# Minibinder design review: a tyrosine-type recombinase/integrase

The target is a tyrosine-type recombinase/integrase from Eubacteriales, and the sequence used here may cover just one domain. The binding site is mostly helical, with aromatic, aliphatic and charged side chains bordered by loops.

Target sequence: MAGKTTTACTHEQYETIIKTLYEGIGDCIQPNPRIATILVIEANVGLRIGDTLSLRRSSFIKTPSGHAFNIVEHKTGKIRRFKVQEQVYNFLLEYADSEGIEGDDLIFPIGVRAVQKHLKKVCDWLGPEYEDISTHSFRKYFGTEIYYKNGKDIELVRRLYQHSSAAVTARYLGVTDEKIEQALDSHVDIIYRPK

The binder is a 90-residue miniprotein with three helices.

Starting sequence: MTANERTEAKLRKLRRATRLLRRALRNPDVPKSELRAKKDYVARVLNEVERLLHRNRKNPGIDRPIDLSLLAAFFDGLMAVADGIERLRQ

Computed backbone of the complex, before any changes:
Amino acid sequence: MAGKTTTACTHEQYETIIKTLYEGIGDCIQPNPRIATILVIEANVGLRIGDTLSLRRSSFIKTPSGHAFNIVEHKTGKIRRFKVQEQVYNFLLEYADSEGIEGDDLIFPIGVRAVQKHLKKVCDWLGPEYEDISTHSFRKYFGTEIYYKNGKDIELVRRLYQHSSAAVTARYLGVTDEKIEQALDSHVDIIYRPK
Amino acid sequence: MTANERTEAKLRKLRRATRLLRRALRNPDVPKSELRAKKDYVARVLNEVERLLHRNRKNPGIDRPIDLSLLAAFFDGLMAVADGIERLRQ
């Protein structure tokens, strides 16, 4: 194991990687809108990659209070409701519908290792400035963007990461601070698949 | 000695502590007491870094941005502590 710490994407790196995943590169790298979509979700809501990969068509929840995903905790089977931006919810719903995902089927029938492997292939092609990018870099991008866009408010970032964690108490999971909701709702950085 | 240099030193300490916690998390045979000790240590360093970052936020005369790779260490620490808490509940 290399033991290297991954870095957050810069915005330019995020945009370049996602566009490359959507479009592919000639015969070298095949288009992969599935992995692009996964990483866009990571960059916009800061979920653990395993939670994103666990999402099913049945995970989509819309209530008068807003849009959410039901997340199933991997060992306990407990369901937690993860509030998301309307634009992110609709982005993923459109993807799922376009892929014909139904019922209890996984939206992303792919493992973490495969996502990491393909991302590394793209990053290796893009050059040495991408060598420290991993799937975690997109979740870190989320944290970095929230931090700088909200007056360098590190407490806000901490609470957002706790909001996304299955280990957070019911107080943090069941009650979303108005400031947390505002920060999430104002952070929409979706890169859509080209037509 | 600048405020940013002190914060960056703490972020390097956090990064090292987080690596040790991650190593323990990868080993399913690690005693819960050892895992808890490592998780608690990372949590304490996170709190120290948070206080420094909060203090720097209130001091607008600081021009030099924190190194992006070091700021990412704070997010790594948060994620590792959450993973440690989840493992300890099992």
């Amino acid at each position: 194991m290399a033991g290297k710490t991954t870095t957050a994407c810069t915005h330019e790196q995020y945009e370049t990687i996602i566009k490359t995943l959507y479009e592919g590169i000639g015969d070298c790298i095949q288009p992969n809108p599935r992995i692009a979509t996964i990483l866009v979700i990571e960059a916009n809501v800061g979920l653990r990659i395993g939670d994103t990969l666990s999402l099913r068509r049945s995970s989509f929840i819309k209530t008068p209070s807003g849009h959410a995903f039901n997340i199933v905790e991997h060992k306990t089977g407990k369901i937690r409701r993860f509030k998301v931006q309307e634009q992110v919810y609709n982005f993923l719903l459109e993807y799922a519908d376009s892929e014909g995902i139904e019922g209890d089927d996984l939206i992303f029938p792919i493992g973490v290792r495969a996502v990491q492997k393909h991302l590394k292939k793209v990053c290796d092609w893009l050059g040495p400035e991408y060598e420290d990018i991993s799937t975690h870099s997109f979740r870190k991008y989320f944290g970095t963007e929230i931090y700088y866009k909200n007056g360098k408010d590190i407490e806000l970032v901490r609470r957002l990461y706790q909001h996304s964690s299955a280990a957070v108490t019911a107080r943090y999971l069941g009650v979303t601070d108005e400031k947390i909701e505002q920060a999430l709702d104002s952070h929409v950085d979706i890169i859509y698949r080209p037509k | 000695m600048t405020a940013n240099e002190r914060t960056e030193a703490k972020l390097r300490k956090l990064r090292r502590a987080t690596r040790l916690l991650r190593r323990a998390l990868r080993n399913p045979d690690v005693p819960k007491s050892e895992l808890r000790a490592k998780k608690d240590y990372v949590a304490r360093v996170l709190n120290e870094v948070e206080r420094l970052l909060h203090r720097n936020r209130k001091n607008p005369g600081i021009d030099r941005p924190i190194d992006l790779s070091l700021l990412a260490a704070f997010f790594d620490g948060l994620m590792a502590v959450a993973d440690g808490i989840e493992r300890l509940r099992q």

Every structure and effect reported here is computed, not measured. Each step mutates the parent, meaning the best design so far, and is ranked against it.

## Helices 2 and 3 and the target's helical face

Step 1 is D83E, in binder helix 3, where Asp83 forms a salt bridge with target Arg48. The variant is predicted to engage the target about as strongly as the parent does, and it is not kept. Glu83 retains the charge but finds no stable partner, which suggests that this bridge contributes little.

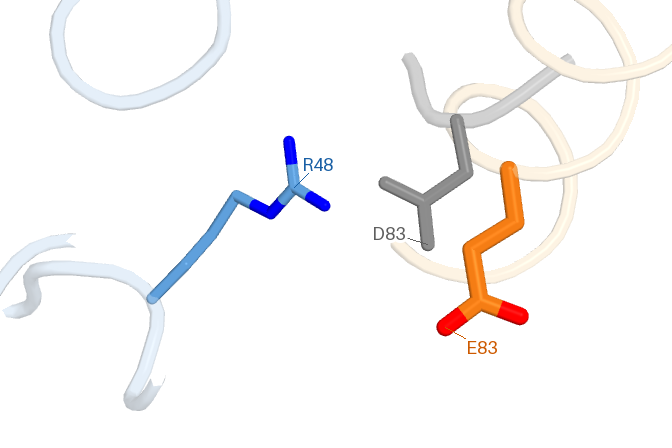
D83E beside target Arg48, with the old side chain in gray, the new one in orange and target residues in blue. These views use one predicted model apiece and draw its polar contacts as dashes; some don't hold up in repeat predictions, and the text doesn't count them.

Step 2 is F75M. Binder Phe75 lies against target Lys140, Gly143, Thr144, Val157 and Tyr161. Computed against the parent, the mutation is strongly positive for binding, and it is carried forward. Met75 rests on Gly143, Thr144 and Tyr161. It gains no new partners, so the likely benefit is fit: a flexible chain may settle over the glycine of the target helix more easily than a rigid ring.

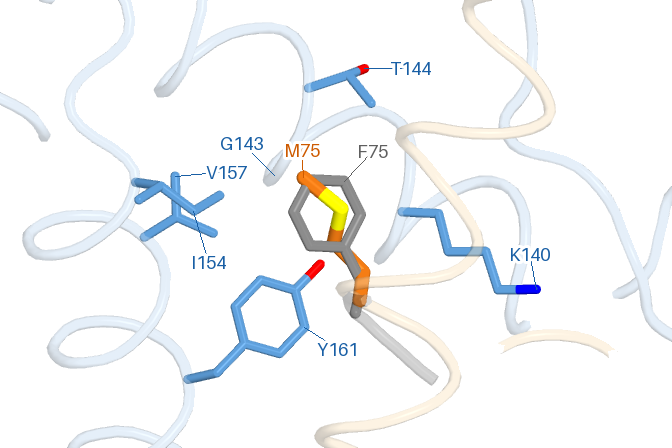
F75M among target Lys140, Gly143, Thr144, Val157 and Tyr161.

Step 3 is E50A, in helix 2. Binder Glu50 touches target Ile154 and forms a salt bridge with Arg158, while also lying near the like-charged Glu155. The variant shows improved predicted binding and becomes the parent. Ala50 only grazes those residues. Elsewhere, binder Leu68, Phe74 and Met75 pick up target Tyr148, Arg158 and Lys140, respectively, while binder Arg57 lets go of target Gly151 and Asp153. Relief of repulsion and closer seating of helix 3 plausibly outweigh the lost interactions.

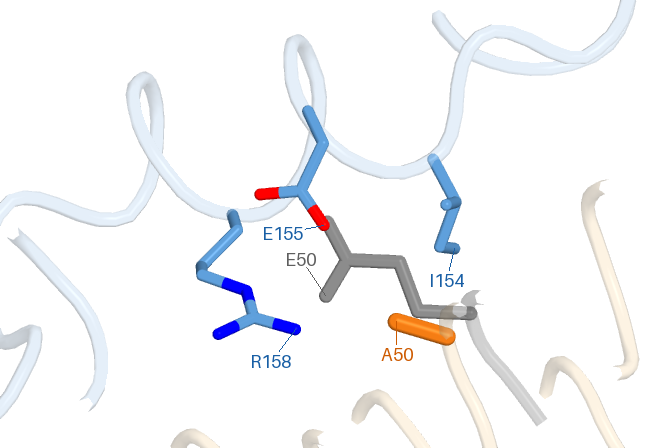
E50A facing target Ile154, Glu155 and Arg158.

Step 4 is F74W, at a binder phenylalanine that leans on target Ile154 and Arg158. The predicted binding call is a large loss, so Phe74 stays. The variant cannot be placed reliably on the target, leaving no new contacts to read. The larger indole may simply not fit the space.

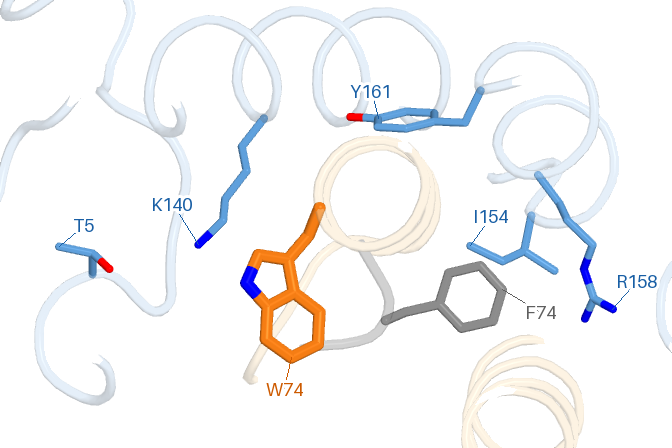
F74W laid onto the parent's pose, near target Lys140, Ile154, Arg158 and Tyr161.

Step 5 combines A50K, M75A and I85Y. Binder Ala50 grazes target Ile154, Glu155 and Arg158, binder Met75 contacts target Lys140, Gly143 and Tyr161, and binder Ile85 has no consistent partner. The modeling suggests that the set greatly loosens binding, and the parent stands. No dependable bound arrangement emerges. Stripping away the methionine's packing is a reasonable suspect, but its effect cannot be separated from the others.

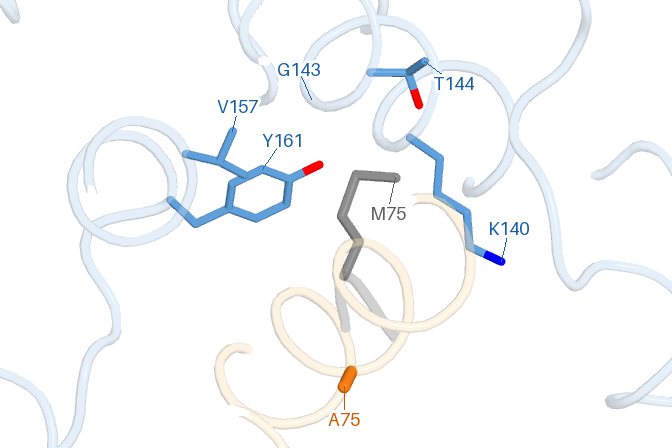
M75A laid onto the parent's pose, with target Lys140, Gly143, Thr144, Val157 and Tyr161.

Step 6 is N47E, where binder Asn47 hydrogen-bonds to target Arg158. The variant is predicted to engage the target less strongly than the parent does, and it is dropped. Glu47 does form a salt bridge with Arg158, so the contacts do not explain the decline. One possibility is that the pairing fails to repay the cost of taking a carboxylate partly out of water.

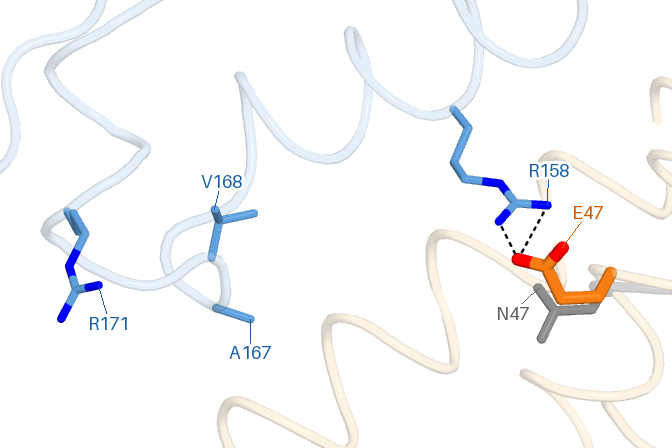
N47E with target Arg158, Ala167, Val168 and Arg171.

Step 7 combines A43Q, L71Y and D83N. In the binder, Ala43 has no regular contact, Leu71 sits against target Thr144 and Tyr147, and Asp83 just reaches target Arg48. Computed against the parent, the set is strongly negative for binding and is not kept. The binder's placement becomes uncertain. Tyrosine may crowd a space suited to leucine, although that mutation is not tested alone.

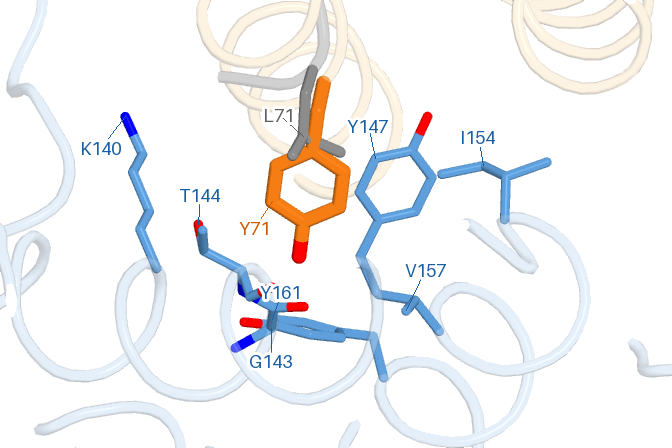
L71Y with target residues including Thr144, Tyr147 and Ile154.

## The basic patch, the tyrosine pair and helix 1

Step 8 combines K10G, L53M and M79D. Binder Lys10 makes no lasting contact, binder Leu53 touches target Ile154, and binder Met79 lies against target Arg139, Lys140 and Tyr161. The variant shows improved predicted binding, and all three mutations pass into the parent.

Gly10 still has no partner, while Met53 reaches target Tyr147 as well as Ile154. Asp79 forms a salt bridge with target Arg139 and contacts Arg48 and Tyr161. Among other shifts, the backbone of binder Ile66 gains a hydrogen bond to target Tyr148, and binder Arg22 comes near the like-charged target Arg48. An acid suits this basic patch, and methionine has more reach than leucine, but no single mutation can take the credit.

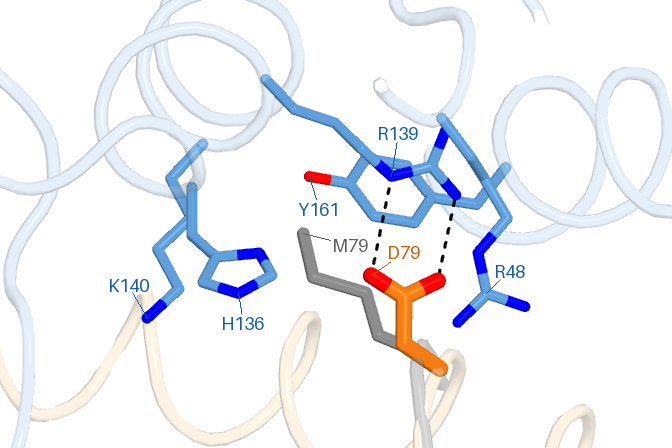
M79D among target Arg48, His136, Arg139, Lys140 and Tyr161.

Step 9 combines R15H, L71R and D79E. Binder Arg15 brushes target Thr5, binder Leu71 contacts target Thr144, Tyr147 and Tyr148, and binder Asp79 pairs with target Arg139. The predicted binding call is a large loss, and the parent is retained. No trustworthy complex is obtained. As in step 7, a larger, more polar residue replaces Leu71, which hints at a need for compact hydrophobic packing there. The other mutations may also contribute.

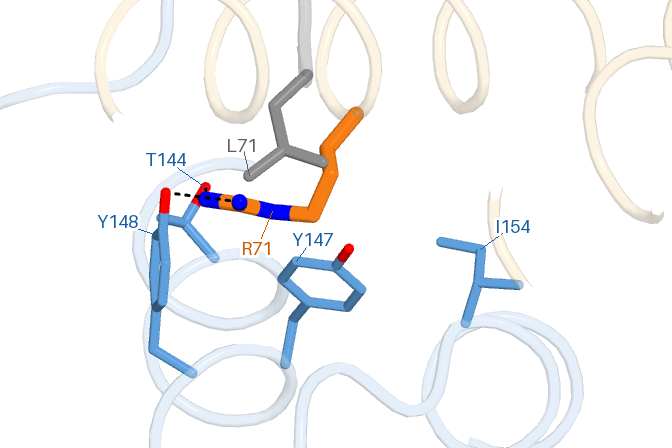
L71R with target Thr144, Tyr147, Tyr148 and Ile154.

Step 10 is L11A, at a helix 1 leucine with no stable target contact. The modeled complex suggests that the mutation tightens binding, and it is carried forward. Ala11 has no target partner either, but the start of helix 3 changes its contacts. Binder Arg64 now meets target Tyr148, and binder Asp67 gains a hydrogen bond to Tyr148 and a salt bridge with target Lys152. Binder Ile66 and Leu71 release Tyr148, and binder Leu68 leaves target Thr144. The effect is presumably indirect, perhaps through a change in how the binder's helices sit together.

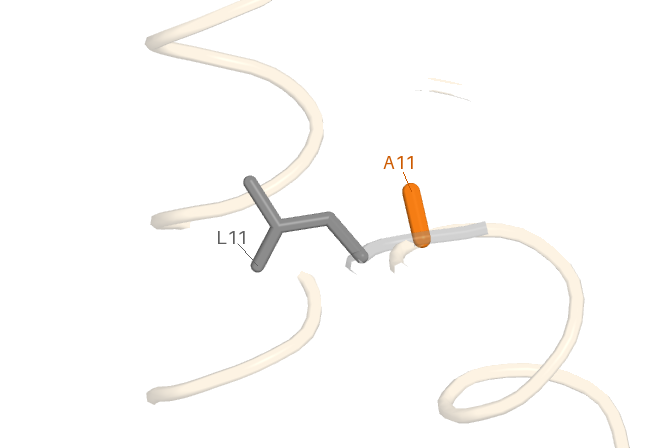
L11A, with no target residue close enough to be drawn.

## Along helix 3

Step 11 is R64Y, where binder Arg64 rests against target Tyr148. The variant is predicted to engage the target far less strongly than the parent does, so Arg64 stays. With no reliable placement, the cause is unclear. A rigid ring may be unable to follow the path that arginine's long chain takes beside Tyr148.

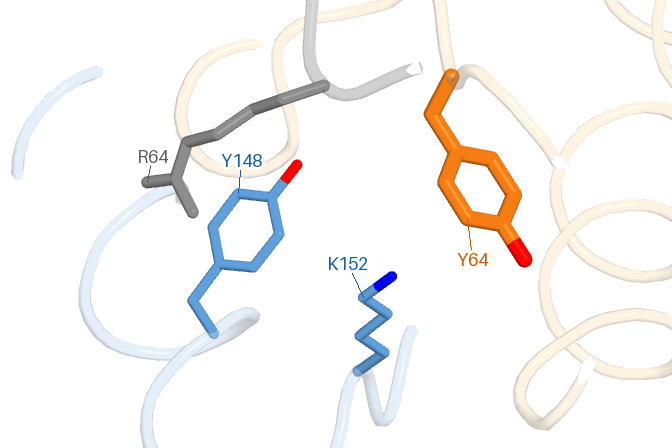
R64Y laid onto the parent's pose, beside target Tyr148 and Lys152.

Step 12 combines D67L, D79G and Q90E. Binder Asp67 bonds to target Tyr148 and Lys152, binder Asp79 contacts target Arg48, Arg139 and Tyr161, and the binder's terminal Gln90 skims target Lys75. Computed against the parent, the set is essentially flat for binding and is not adopted. Leu67 lies against target Tyr147, Tyr148 and Lys152, while Gly79 loses the aspartate's contacts. New salt bridges join binder Glu90 to target Lys75 and binder Glu86 to target Arg48. Gains may offset losses here; in this combination, at least, neither aspartate is indispensable.

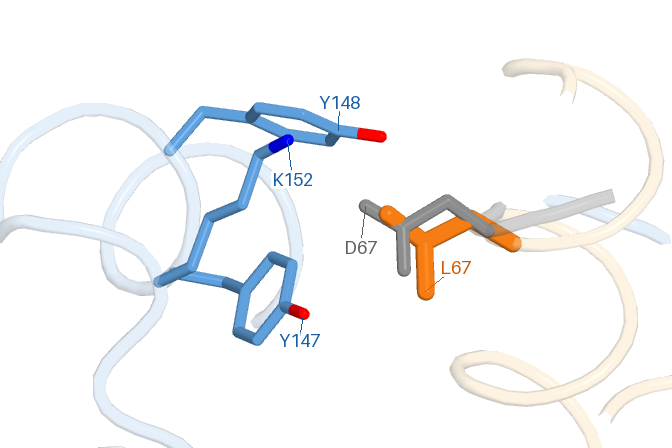
D67L with target Tyr147, Tyr148 and Lys152.

Step 13 is E86Q. In the parent, Glu86 has no consistent target partner. The variant shows nearly unchanged predicted binding and is set aside. Gln86 only brushes target Ala167, consistent with a peripheral position where the charge matters little.

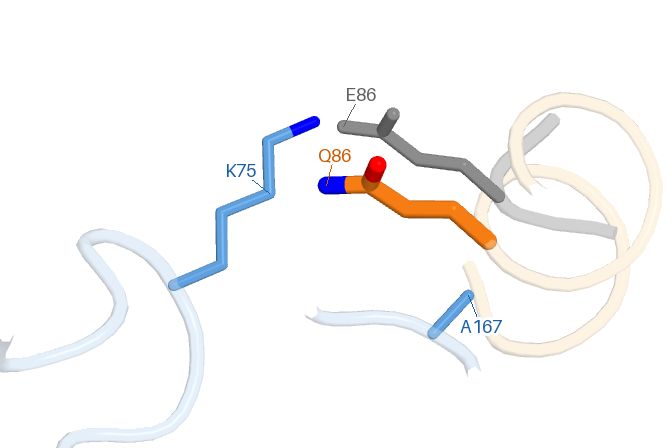
E86Q near target Lys75 and Ala167.

Step 14 combines D67Y, M75R and D79F. The two binder aspartates start with the same partners as in step 12, and binder Met75 contacts target Lys140, Gly143, Val157 and Tyr161. The predicted binding call is a large loss, and the parent stands. The variant has no well-defined position on the target. Arg75 would bring a positive charge into a largely nonpolar spot beside Lys140, just as Phe79 replaces a nearby acid with bulk. That is a plausible cause, though the mutations are not isolated.

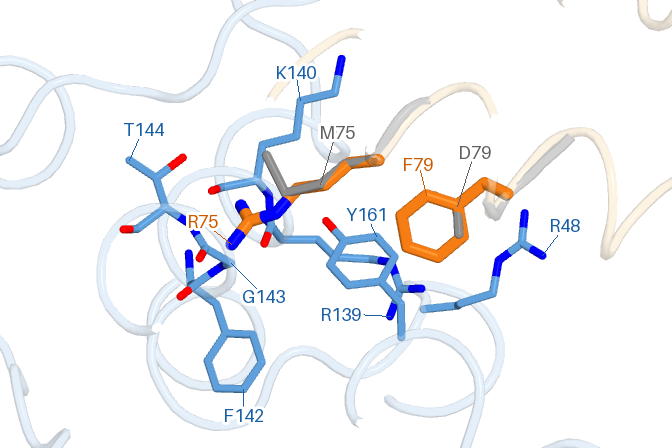
M75R and D79F laid onto the parent's pose, with target Arg48, Arg139, Lys140, Gly143 and Tyr161.

## The edges of the interface

Step 15 is R26K, in helix 1, where binder Arg26 makes glancing contact with target Ala2. The modeled complex suggests that the mutation does not appreciably change binding, so Arg26 remains. Lys26 has no lasting contact, and the original one is probably too slight to matter.

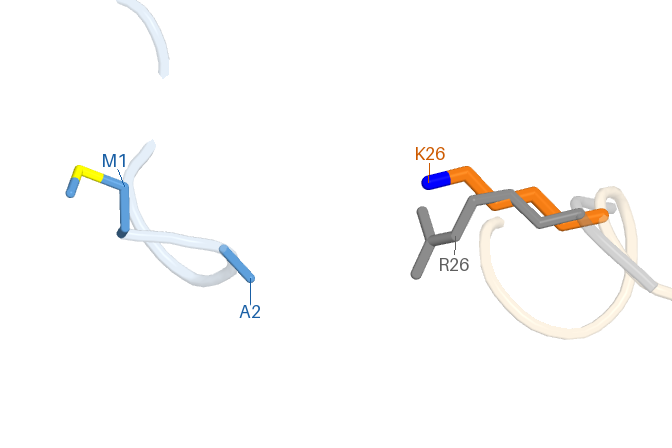
R26K near target Met1 and Ala2.

Step 16 is R19W, at a binder arginine that lies against target Ala2. The variant is predicted to engage the target about as strongly as the parent does, and it is not kept. Trp19 merely grazes target Ala2 and Gly3, while binder Asp67 gains a hydrogen bond to target Tyr147. The target's N-terminus seems to offer little surface for a large ring to bury.

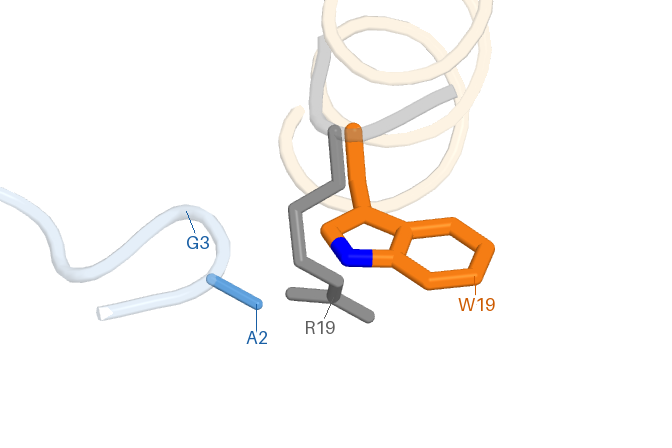
R19W beside target Ala2 and Gly3.

Step 17 is R26M, again replacing the binder arginine that skims target Ala2. Computed against the parent, the outcome is roughly flat for binding, and the parent is retained. Met26 finds no stable partner, and the bond from binder Asp67 to target Tyr147 appears again. Together with step 15, this suggests that position 26 needs neither arginine's shape nor its charge.

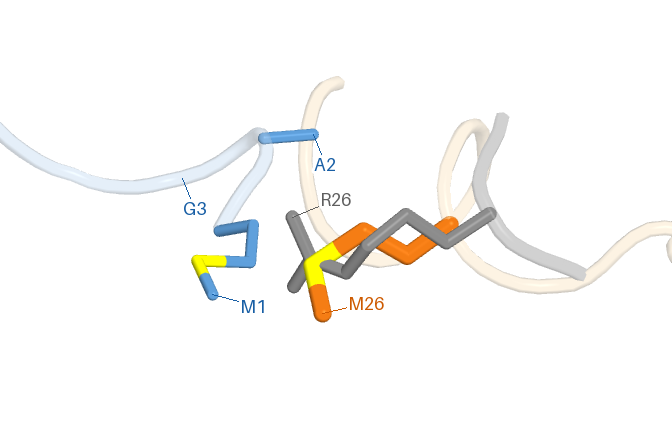
R26M near target Met1, Ala2 and Gly3.

Step 18 is D67E. Binder Asp67 hydrogen-bonds to target Tyr148 and forms a salt bridge with target Lys152. The variant shows essentially unchanged predicted binding and is not adopted. Glu67 preserves both interactions and adds packing against the same residues, so this edge appears to have room for a longer side chain without rewarding it.

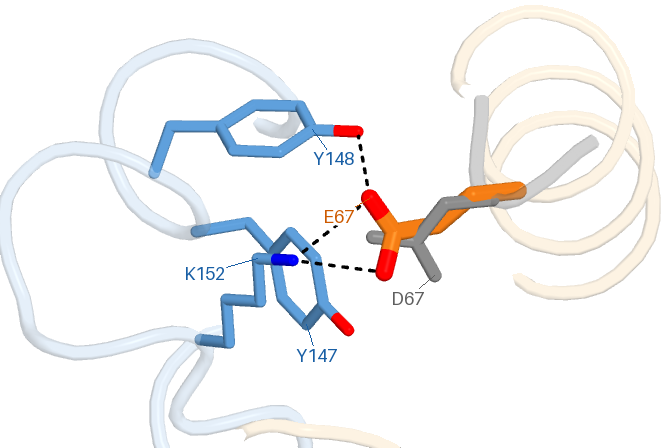
D67E with target Tyr147, Tyr148 and Lys152.

## The whole interface

The best design overall is the parent from step 10, carrying K10G, L11A, E50A, L53M, F75M and M79D. It ranks far above the start in predicted binding, and its interface is modeled with confidence.

Final sequence: MTANERTEAGARKLRRATRLLRRALRNPDVPKSELRAKKDYVARVLNEVARLMHRNRKNPGIDRPIDLSLLAAFMDGLDAVADGIERLRQ

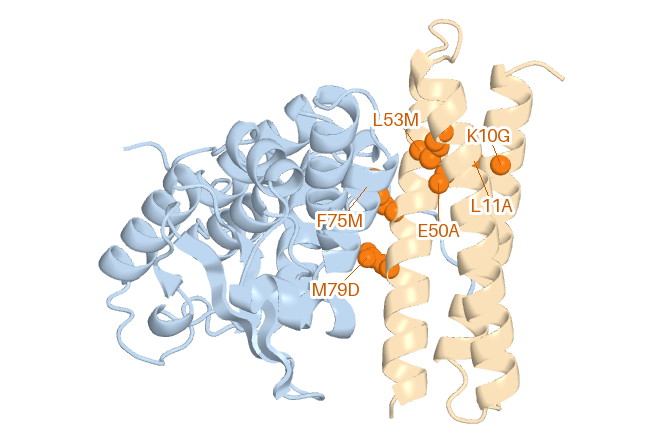
The final complex, with the target in pale blue, the binder in pale orange and side chains that differ from the start as orange spheres.

The predictions favor a hydrophobic stripe on binder helix 3, made of Leu68, Leu71, Phe74, Met75 and Leu78, covering the target surface from Tyr147 and Tyr148 across Gly143 and Ile154 to Tyr161. Binder Met53 supports it from helix 2. The clearest preferences are methionine over phenylalanine at 75 and phenylalanine over tryptophan at 74. The case for leucine at 71 rests only on combined mutations, and positions 68 and 78 are untested.

Around that stripe, the favored binder has a small, neutral residue at 50, asparagine at 47 facing target Arg158, and arginine at 64 beside target Tyr148. Binder aspartates at 67, 76, 79 and 83 meet target Lys152, Lys140, Arg139 and Arg48, respectively, though several of these pairings appear replaceable. Alanine at binder position 11 helps, apparently indirectly, while the mutations tried at 19, 26 and 86 make little difference.

The predictions argue against tryptophan at 74, tyrosine at 64 and glutamate at 47 or 50, even though either glutamate can pair with target Arg158. With less certainty, they also disfavor tyrosine or arginine at 71 and alanine or arginine at 75. On this target, they favor a well-fitted hydrophobic center more consistently than an added salt bridge.